# Side-chain edits in a nanobody against ribosome-binding factor A

The target was ribosome-binding factor A from Cytophagales, or possibly one domain of it: MESKRQQKFSRLIQKELAEIFQREVPHLFGGAYISVSVVRVSPDLGLARVYLSVMMAKSNEGLLLEIRANTKTIRHLLAQRIKKQVRVIPELVFYLDDSAEYAAHIDKLFSNIEIPPADENEESSEEDEDDADSQ

The starting nanobody was: QVQLVESGGGMVQPGGSLRLSCAASGFTFSPYWMSWVRRAPGKGPEWVSIISWDGGLTSYADSVEGRFTISRDNAKNTLYLQMNSLKPEDTALYYCARAESSGFQAAPAYWGQGTQVTVSS

The two are predicted to dock like this:
């Protein structure tokens, strides 16, 4: 259970790391889209476990190794962005959050969109429309 | 409010070309990575392509690489997909989507109504 201080720090790190991956150093990672799913910080705020979601990577494991190889660079950029807001710049440890939960969440988001039948004699409407129709 | 409006779909023969456009409004366009997602009837969604906020980095699904080109014009708040050498399996409803920066929101929270692409003889 994280304290309010840990939660605020985790949200700051999450936001700033996403900006770093997507704006400052995306060229290091081959055009893969990297987002930060969650950050878990230690009680003393000295360590941040960073869970990443990635899209369009050639190899998720290869990308994680590349990110870990650049940890010092990423931490330096983080420090530059937050040094006036915090006393401690955490050590960073990166993990992939490419679990079945993420894949199922994506599938669920798209499965809630109802697509009318696509044929030349227009969409069939035998079933009644509900609140989940899509067009 | 955030709006994404796709256009440029249609019917085309195999080997043909189409250029899709997505007009964005209701948000500041330039800081966001943008993507194209497609959904064939009876299939789940498929990520087609993604482009960085400044247009400098692009990635493509293996099924379209070499045939499709994503681009953007930040001055016009518009995303594009040039589709060449179209195949019947490219038949789908194509959506423009804004990629989010964190959490499970990396999936599109915002996409348009889609534009239909039909590739048939």
């Amino acid at each position: 259970m994280e304290s309010k201080r840990q939660q605020k720090f985790s949200r700051l790190i999450q936001k700033e790391l996403a900006e770093i991956f997507q704006r400052e150093v995306p060229h290091l990672f081959g055009g893969a889209y990297i987002s930060v799913s969650v950050v878990r910080v230690s009680p003393d705020l000295g360590l941040a476990r960073v869970y990443l979601s990635v899209m369009m990577a050639k190899s998720n494991e290869g990308l994680l190794l590349e990110i870990r190889a650049n940890t010092k660079t990423i931490r330096h950029l983080l420090a530059q962005r937050i040094k006036k807001q915090v006393r401690v710049i955490p050590e960073l440890v990166f993990y992939l959050d490419d679990s079945a939960e993420y894949a199922a969440h994506i599938d669920k988001l798209f499965s809630n969109i109802e697509i009318p039948p696509a044929d030349e004699n227009e969409e069939s409407s035998e079933e009644d429309e509900d609140d989940a129709d899509s067009q | 409010q955030v709006q994404l409006v796709e256009s440029g779909g249609g019917m085309v023969q195999p080997g043909g070309s189409l250029r899709l456009s997505c007009a964005a409004s209701g948000f500041t366009f330039s800081p966001y990575w943008m993507s194209w997602v497609r959904r064939a009837p009876g299939k789940g969604p498929e990520w087609v392509s993604i482009i960085s906020w400044d247009g400098g980095l692009t990635s493509y699904a293996d099924s379209v690489e070499g045939r499709f080109t994503i681009s953007r014009d930040n001055a016009k708040n518009t995303l594009y997909l040039q589709m060449n050498s179209l195949k019947p399996e490219d038949t789908a409803l194509y959506y423009c989507a804004r990629a989010e920066s964190s959490g499970f929101q990396a999936a599109p929270a915002y996409w348009g109504q889609g534009t239909q692409v039909t590739v048939s003889s």

All structures and changes in binding described here came from computation, not experiment. Numbering is sequential along each chain and follows no antibody scheme.

The site comprised a helical stretch of the target carrying Gln22, Arg23 and Pro26, and strands carrying Tyr33, Val36 and Met55. In the starting model, binder Trp33 lay against target Gln22, Pro26 and Tyr33. CDR2 also touched both regions, while CDR3 made hydrogen bonds through its backbone. Each trial was built on and compared with the parent, the best design up to that point.

## Trial 1: I50T

I50T, in CDR2, ranked lower and was dropped. Binder Ile50 had rested against target Tyr33 and Met56, and the variant could not be placed reliably. The smaller, more polar threonine probably covered these hydrophobic side chains less well.

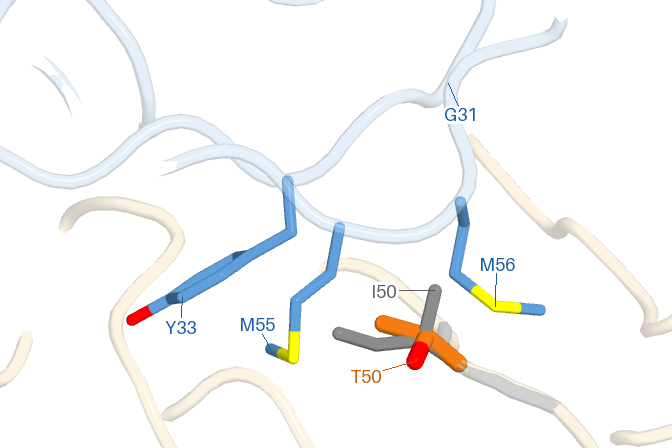
I50T overlaid on the parent's pose, with the old side chain gray, the new one orange, and target Gly31, Tyr33, Met55 and Met56 blue. In every panel, a dashed line is a polar contact in that particular model; the text counts only contacts that most of the models share.

## Trial 2: I50E and E100R

Together, I50E and E100R were predicted to impair binding, so the parent stayed. No dependable pose emerged. Glutamate would bring charge into the hydrophobic contact of binder Ile50, while arginine reversed the charge of binder Glu100, whose backbone had bonded to target Tyr33. Either could have been responsible.

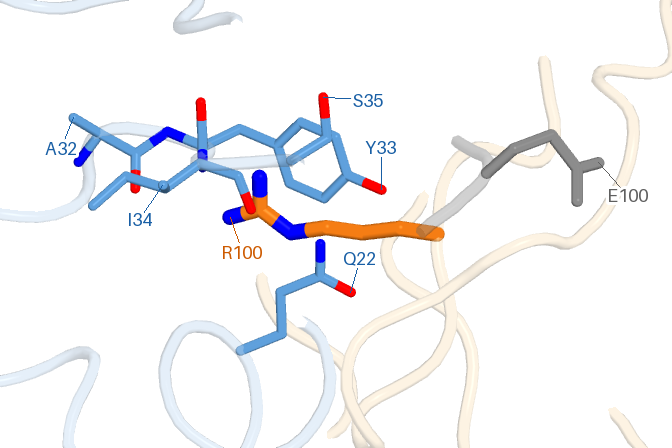
E100R on the parent's pose, near target Gln22, Tyr33 and Ser35.

## Trial 3: S101P

S101P, in CDR3, ranked higher and became the parent. The backbone of binder Ser101 had hydrogen-bonded to target Gln22 and Tyr33; proline kept only the Gln22 bond, in a shifted pose. The contacts alone did not explain the gain. Proline restricts the backbone and may have held the loop in a suitable shape.

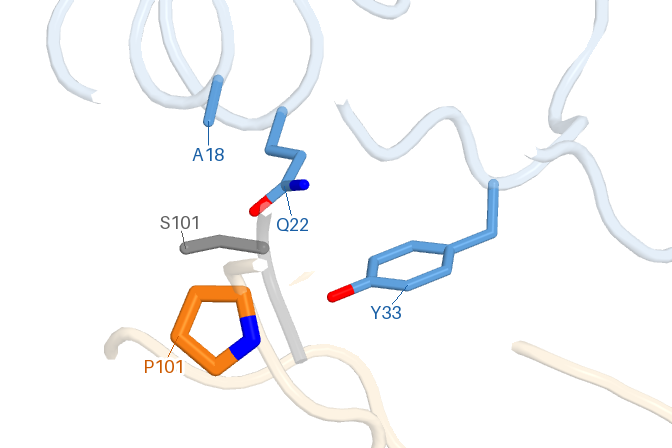
S101P beside target Ala18, Gln22 and Tyr33.

## Trial 4: I50V

With I50V the design ranked far lower, and isoleucine stayed. Binder Ile50 had touched target Tyr33, Met55 and Met56, whereas the variant's placement was uncertain. Valine is also hydrophobic and branched but has one carbon fewer, suggesting that reach mattered here.

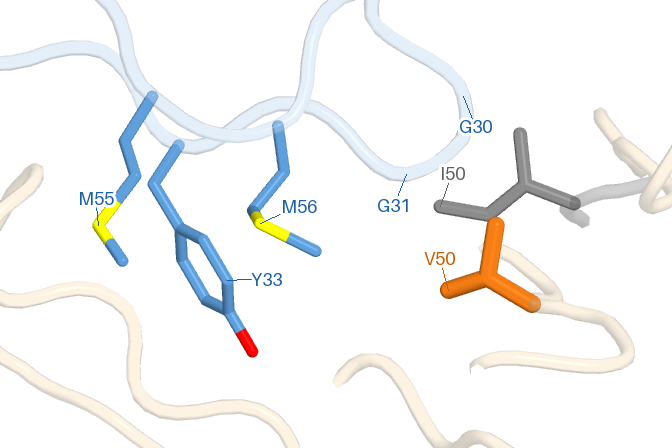
I50V among target Tyr33, Met55 and Met56.

## Trial 5: L57W

The CDR2 edit L57W was predicted to impair binding and was set aside. Tryptophan met the same target residues as leucine, Pro26, His27 and Gly31, but the pose moved. Its bulk apparently required an adjustment without reaching new partners.

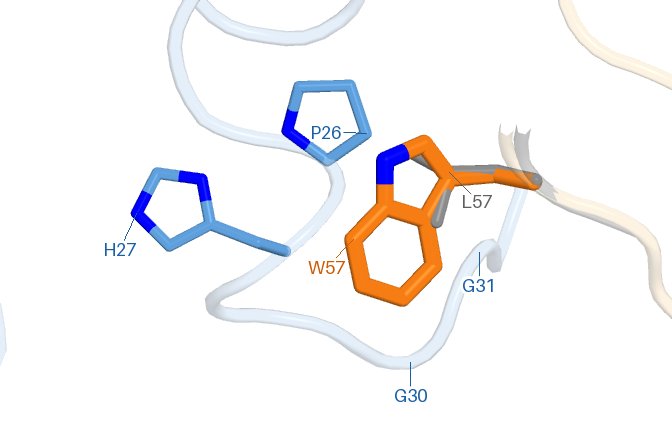
L57W near target Pro26, His27 and Gly31, with the parent laid onto the new pose.

## Trial 6: F104D

F104D, in CDR3, ranked lower, leaving the parent unchanged. Binder Phe104 had no consistent target contact in that parent, and aspartate only grazed target His105 as the pose shifted. These contacts offered no clear explanation.

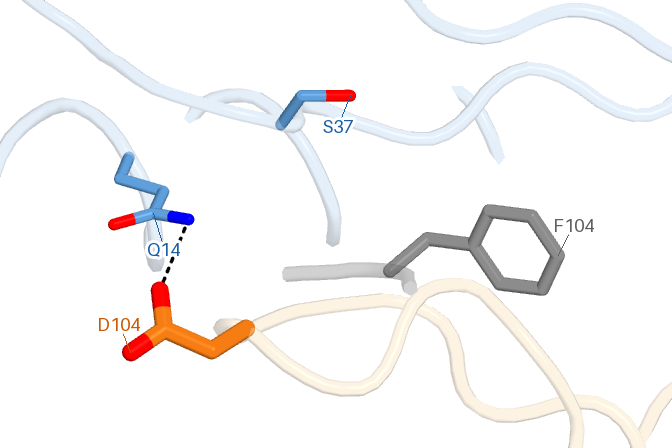
F104D near target Gln14 and Ser37, with the parent laid onto the new pose.

## Trial 7: P101N

P101N was predicted to impair binding severely and was discarded. The backbone of binder Pro101 had bonded to target Gln22; with asparagine, the complex could not be modelled convincingly. Asparagine has the same backbone carbonyl to offer, so losing the ring's restraint seemed a plausible cause.

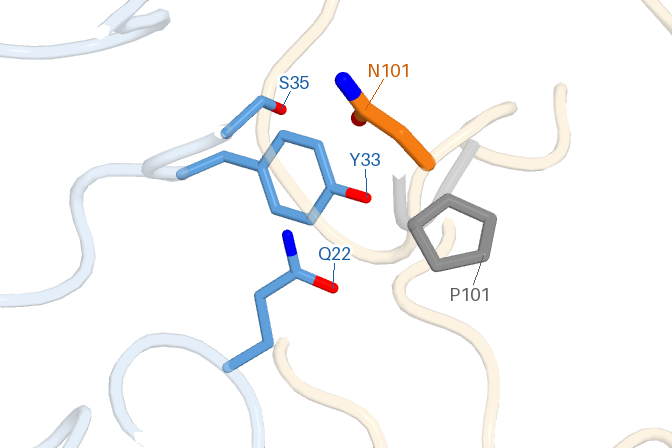
P101N on the parent's pose, beside target Gln22, Tyr33 and Ser35.

## Trial 8: W53H and L57S

The pair W53H and L57S ranked far lower, and neither was kept. Binder Trp53 had lain against target Arg23, and binder Leu57 against target Pro26, His27 and Gly31. The variant had no trustworthy pose. Shrinking both side chains probably stripped packing surface from CDR2, though their effects could not be separated.

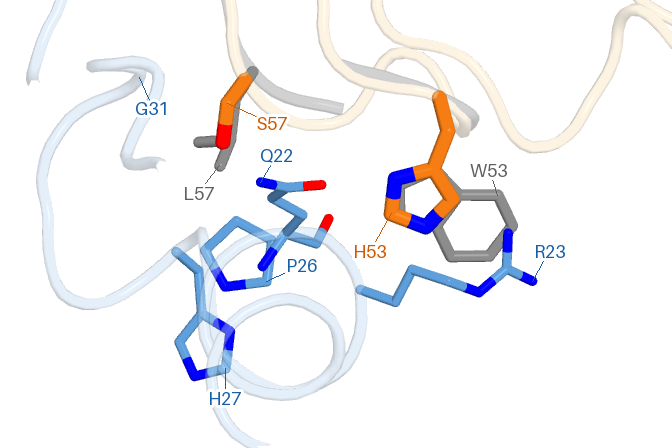
W53H and L57S on the parent's pose, with target Arg23, Pro26, His27 and Gly31.

## Trial 9: A99P and E100Y

Combining A99P with E100Y was predicted to impair binding greatly, and the parent stood. Both binder positions had engaged target Tyr33, Ala99 by packing and Glu100 through its backbone. The new arrangement was unresolved. Proline might have distorted the base of CDR3, or tyrosine might have crowded it.

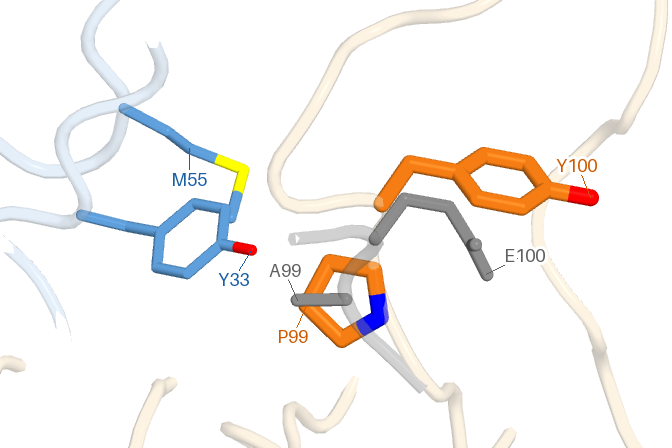
A99P and E100Y on the parent's pose, beside target Tyr33 and Met55.

## Trial 10: W53Y

W53Y was predicted to improve binding and was carried forward with Pro101. Like tryptophan, binder Tyr53 leaned on target Arg23, although the pose shifted. Aromatic rings pair well with arginine's flat, charged end. The smaller ring may have seated better, but the unchanged partner left the reason open.

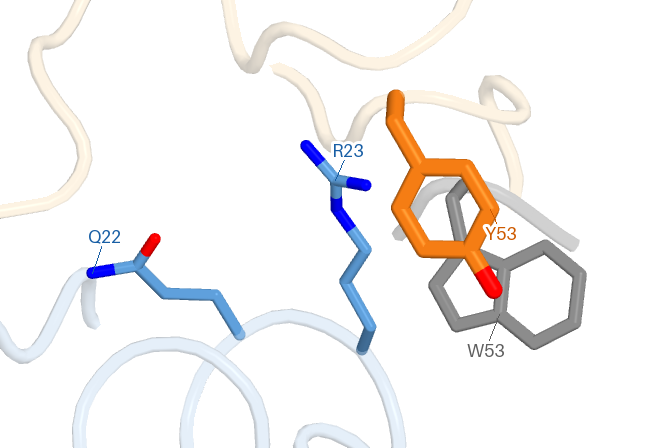
W53Y beside target Gln22 and Arg23.

## Trial 11: A99W and G103L

A variant carrying A99W and G103L ranked far lower and went no further. Binder Ala99 had touched target Tyr33, and binder Gly103 had bonded backbone to backbone with target Val36. No reliable complex was obtained. Either large side chain could have obstructed the close approach of CDR3.

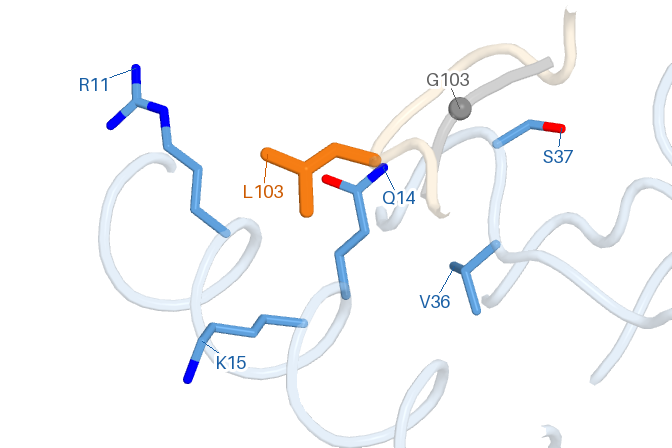
G103L on the parent's pose, near target Gln14, Val36 and Ser37.

## Trial 12: P101S

Returning to serine with P101S ranked lower, so proline remained. The pose shifted, and the backbone bond to target Gln22 gave way to glancing contacts with target Ala18, Glu19, Gln22 and Tyr33. Proline had now outranked serine in two backgrounds, as well as asparagine, consistent with a benefit from loop rigidity.

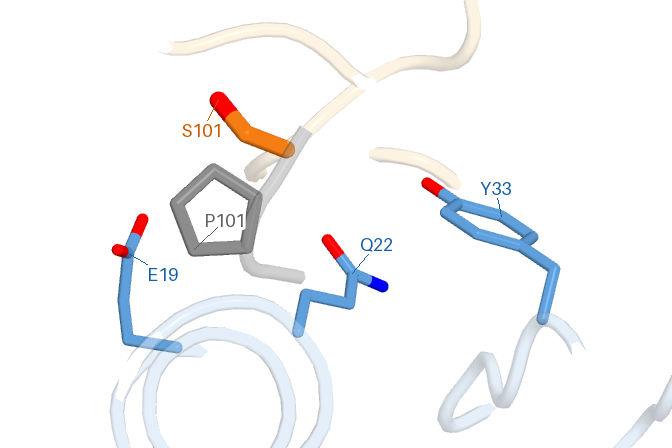
P101S beside target Glu19, Gln22 and Tyr33.

## Trial 13: A106P

A106P left predicted binding essentially unchanged and was not adopted. Binder Ala106 had brushed target Met55 and Tyr102, whereas proline settled against target Leu109. That exchange of contacts brought no evident advantage.

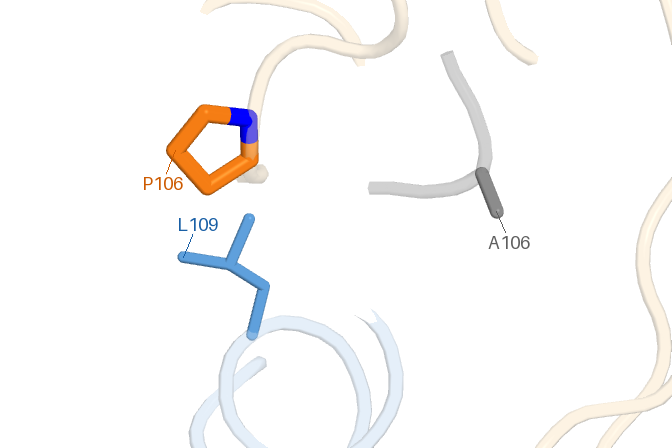
A106P near target Leu109, with the parent laid onto the new pose.

## Trial 14: S102T

S102T ranked higher and joined the parent. Threonine preserved serine's contact with target Gln14, while binder Gln105 gained packing and a backbone hydrogen bond with target Ser53. The branched side chain may therefore have acted indirectly, by shaping the loop farther along.

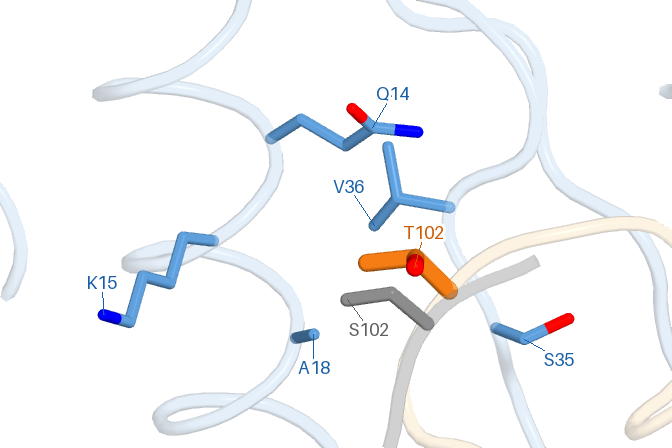
S102T among target Gln14, Ala18, Ser35 and Val36.

## Trial 15: L57N

L57N was predicted to impair binding, and leucine was retained. Binder Leu57 had contacted target Pro26 and Gly30, but asparagine kept only Pro26. Nearby, binder Ser59 switched its hydrogen bond from the backbone of target Gly31 to that of Met56. Taken with L57W, this suggested a preference for a medium-sized hydrophobic side chain.

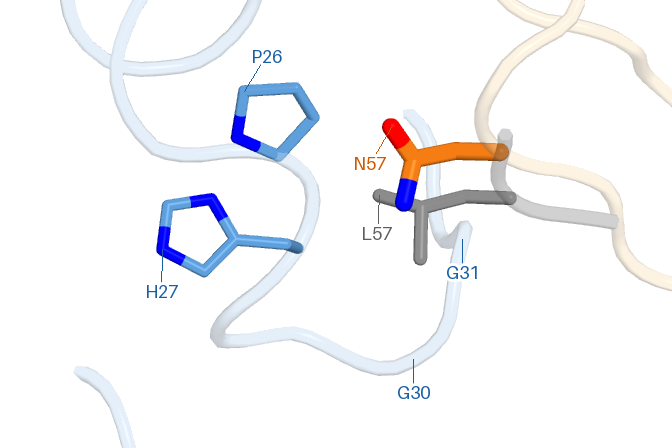
L57N beside target Pro26, His27, Gly30 and Gly31.

## Trial 16: A99L and Q105T

Made together, A99L and Q105T ranked higher, and both were kept. Binder Leu99 lost alanine's backbone bond to target Tyr33 but still packed against that residue and also reached Met55.

Binder Thr105 retained glutamine's packing and backbone bond with target Ser53. It added side-chain hydrogen bonds to Ser53 and the Val54 backbone, and nestled against Tyr33, Val54 and Met55. Position 105 gave up its backbone bond to target Ser35, while binder Pro101 gained one. Fuller hydrophobic packing and a well-placed hydroxyl could both have helped; neither edit was tested alone.

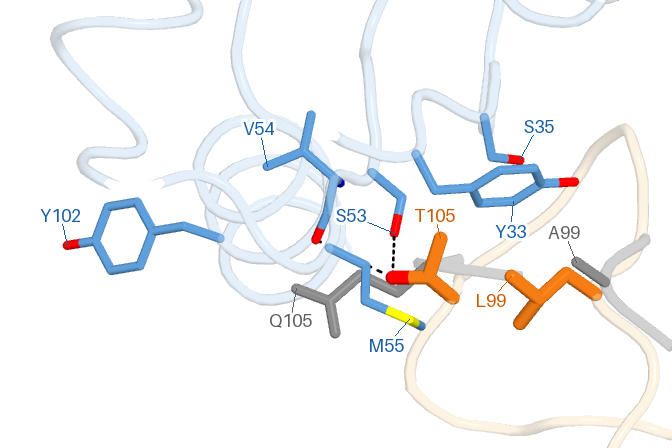
A99L and Q105T among target Tyr33, Ser35, Ser53, Val54 and Met55.

## The final design

The best design came from trial 16. It carried W53Y, A99L, S101P, S102T and Q105T, ranked far higher than the start, and had a confidently predicted interface.

Its sequence was: QVQLVESGGGMVQPGGSLRLSCAASGFTFSPYWMSWVRRAPGKGPEWVSIISYDGGLTSYADSVEGRFTISRDNAKNTLYLQMNSLKPEDTALYYCARLEPTGFTAAPAYWGQGTQVTVSS

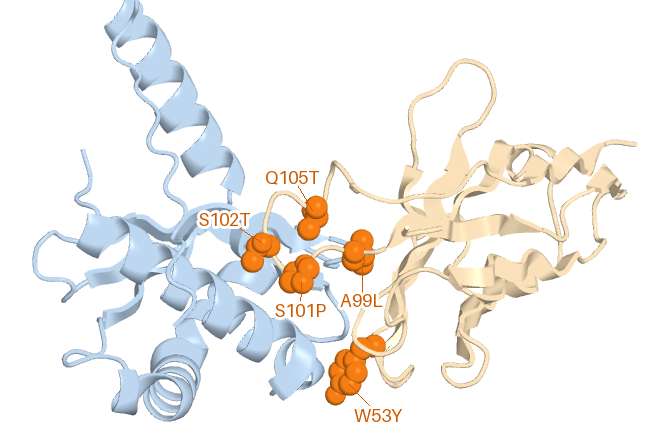
The final complex, with the target pale blue, the binder pale orange and the side chains that differ from the start as orange spheres.

## What this target wants from a binder

The predictions favored hydrophobic cover over target Tyr33, Met55 and Met56, supplied by binder Trp33, Trp47, Ile50 and Leu99, although the two tryptophans were never varied. Isoleucine outranked both smaller residues at binder position 50. Toward the helical side, the preferred binder residues were Tyr53 against target Arg23 and Leu57 against target Pro26.

In CDR3, the models favored a backbone able to hydrogen-bond to target Gln22, Tyr33, Ser35 and Val36, with proline at binder position 101, threonine at 102 and glycine retained at 103. Binder Thr105, introduced alongside Leu99, offered a short polar side chain to target Ser53 and Val54.

The predictions argued against shortening binder Ile50, replacing Pro101 with a flexible polar residue, making position 57 bulky or polar, and putting aspartate at 104. Charge at 50, histidine at 53, proline or tryptophan at 99, arginine or tyrosine at 100 and leucine at 103 also warranted caution, though each was seen only in a paired edit.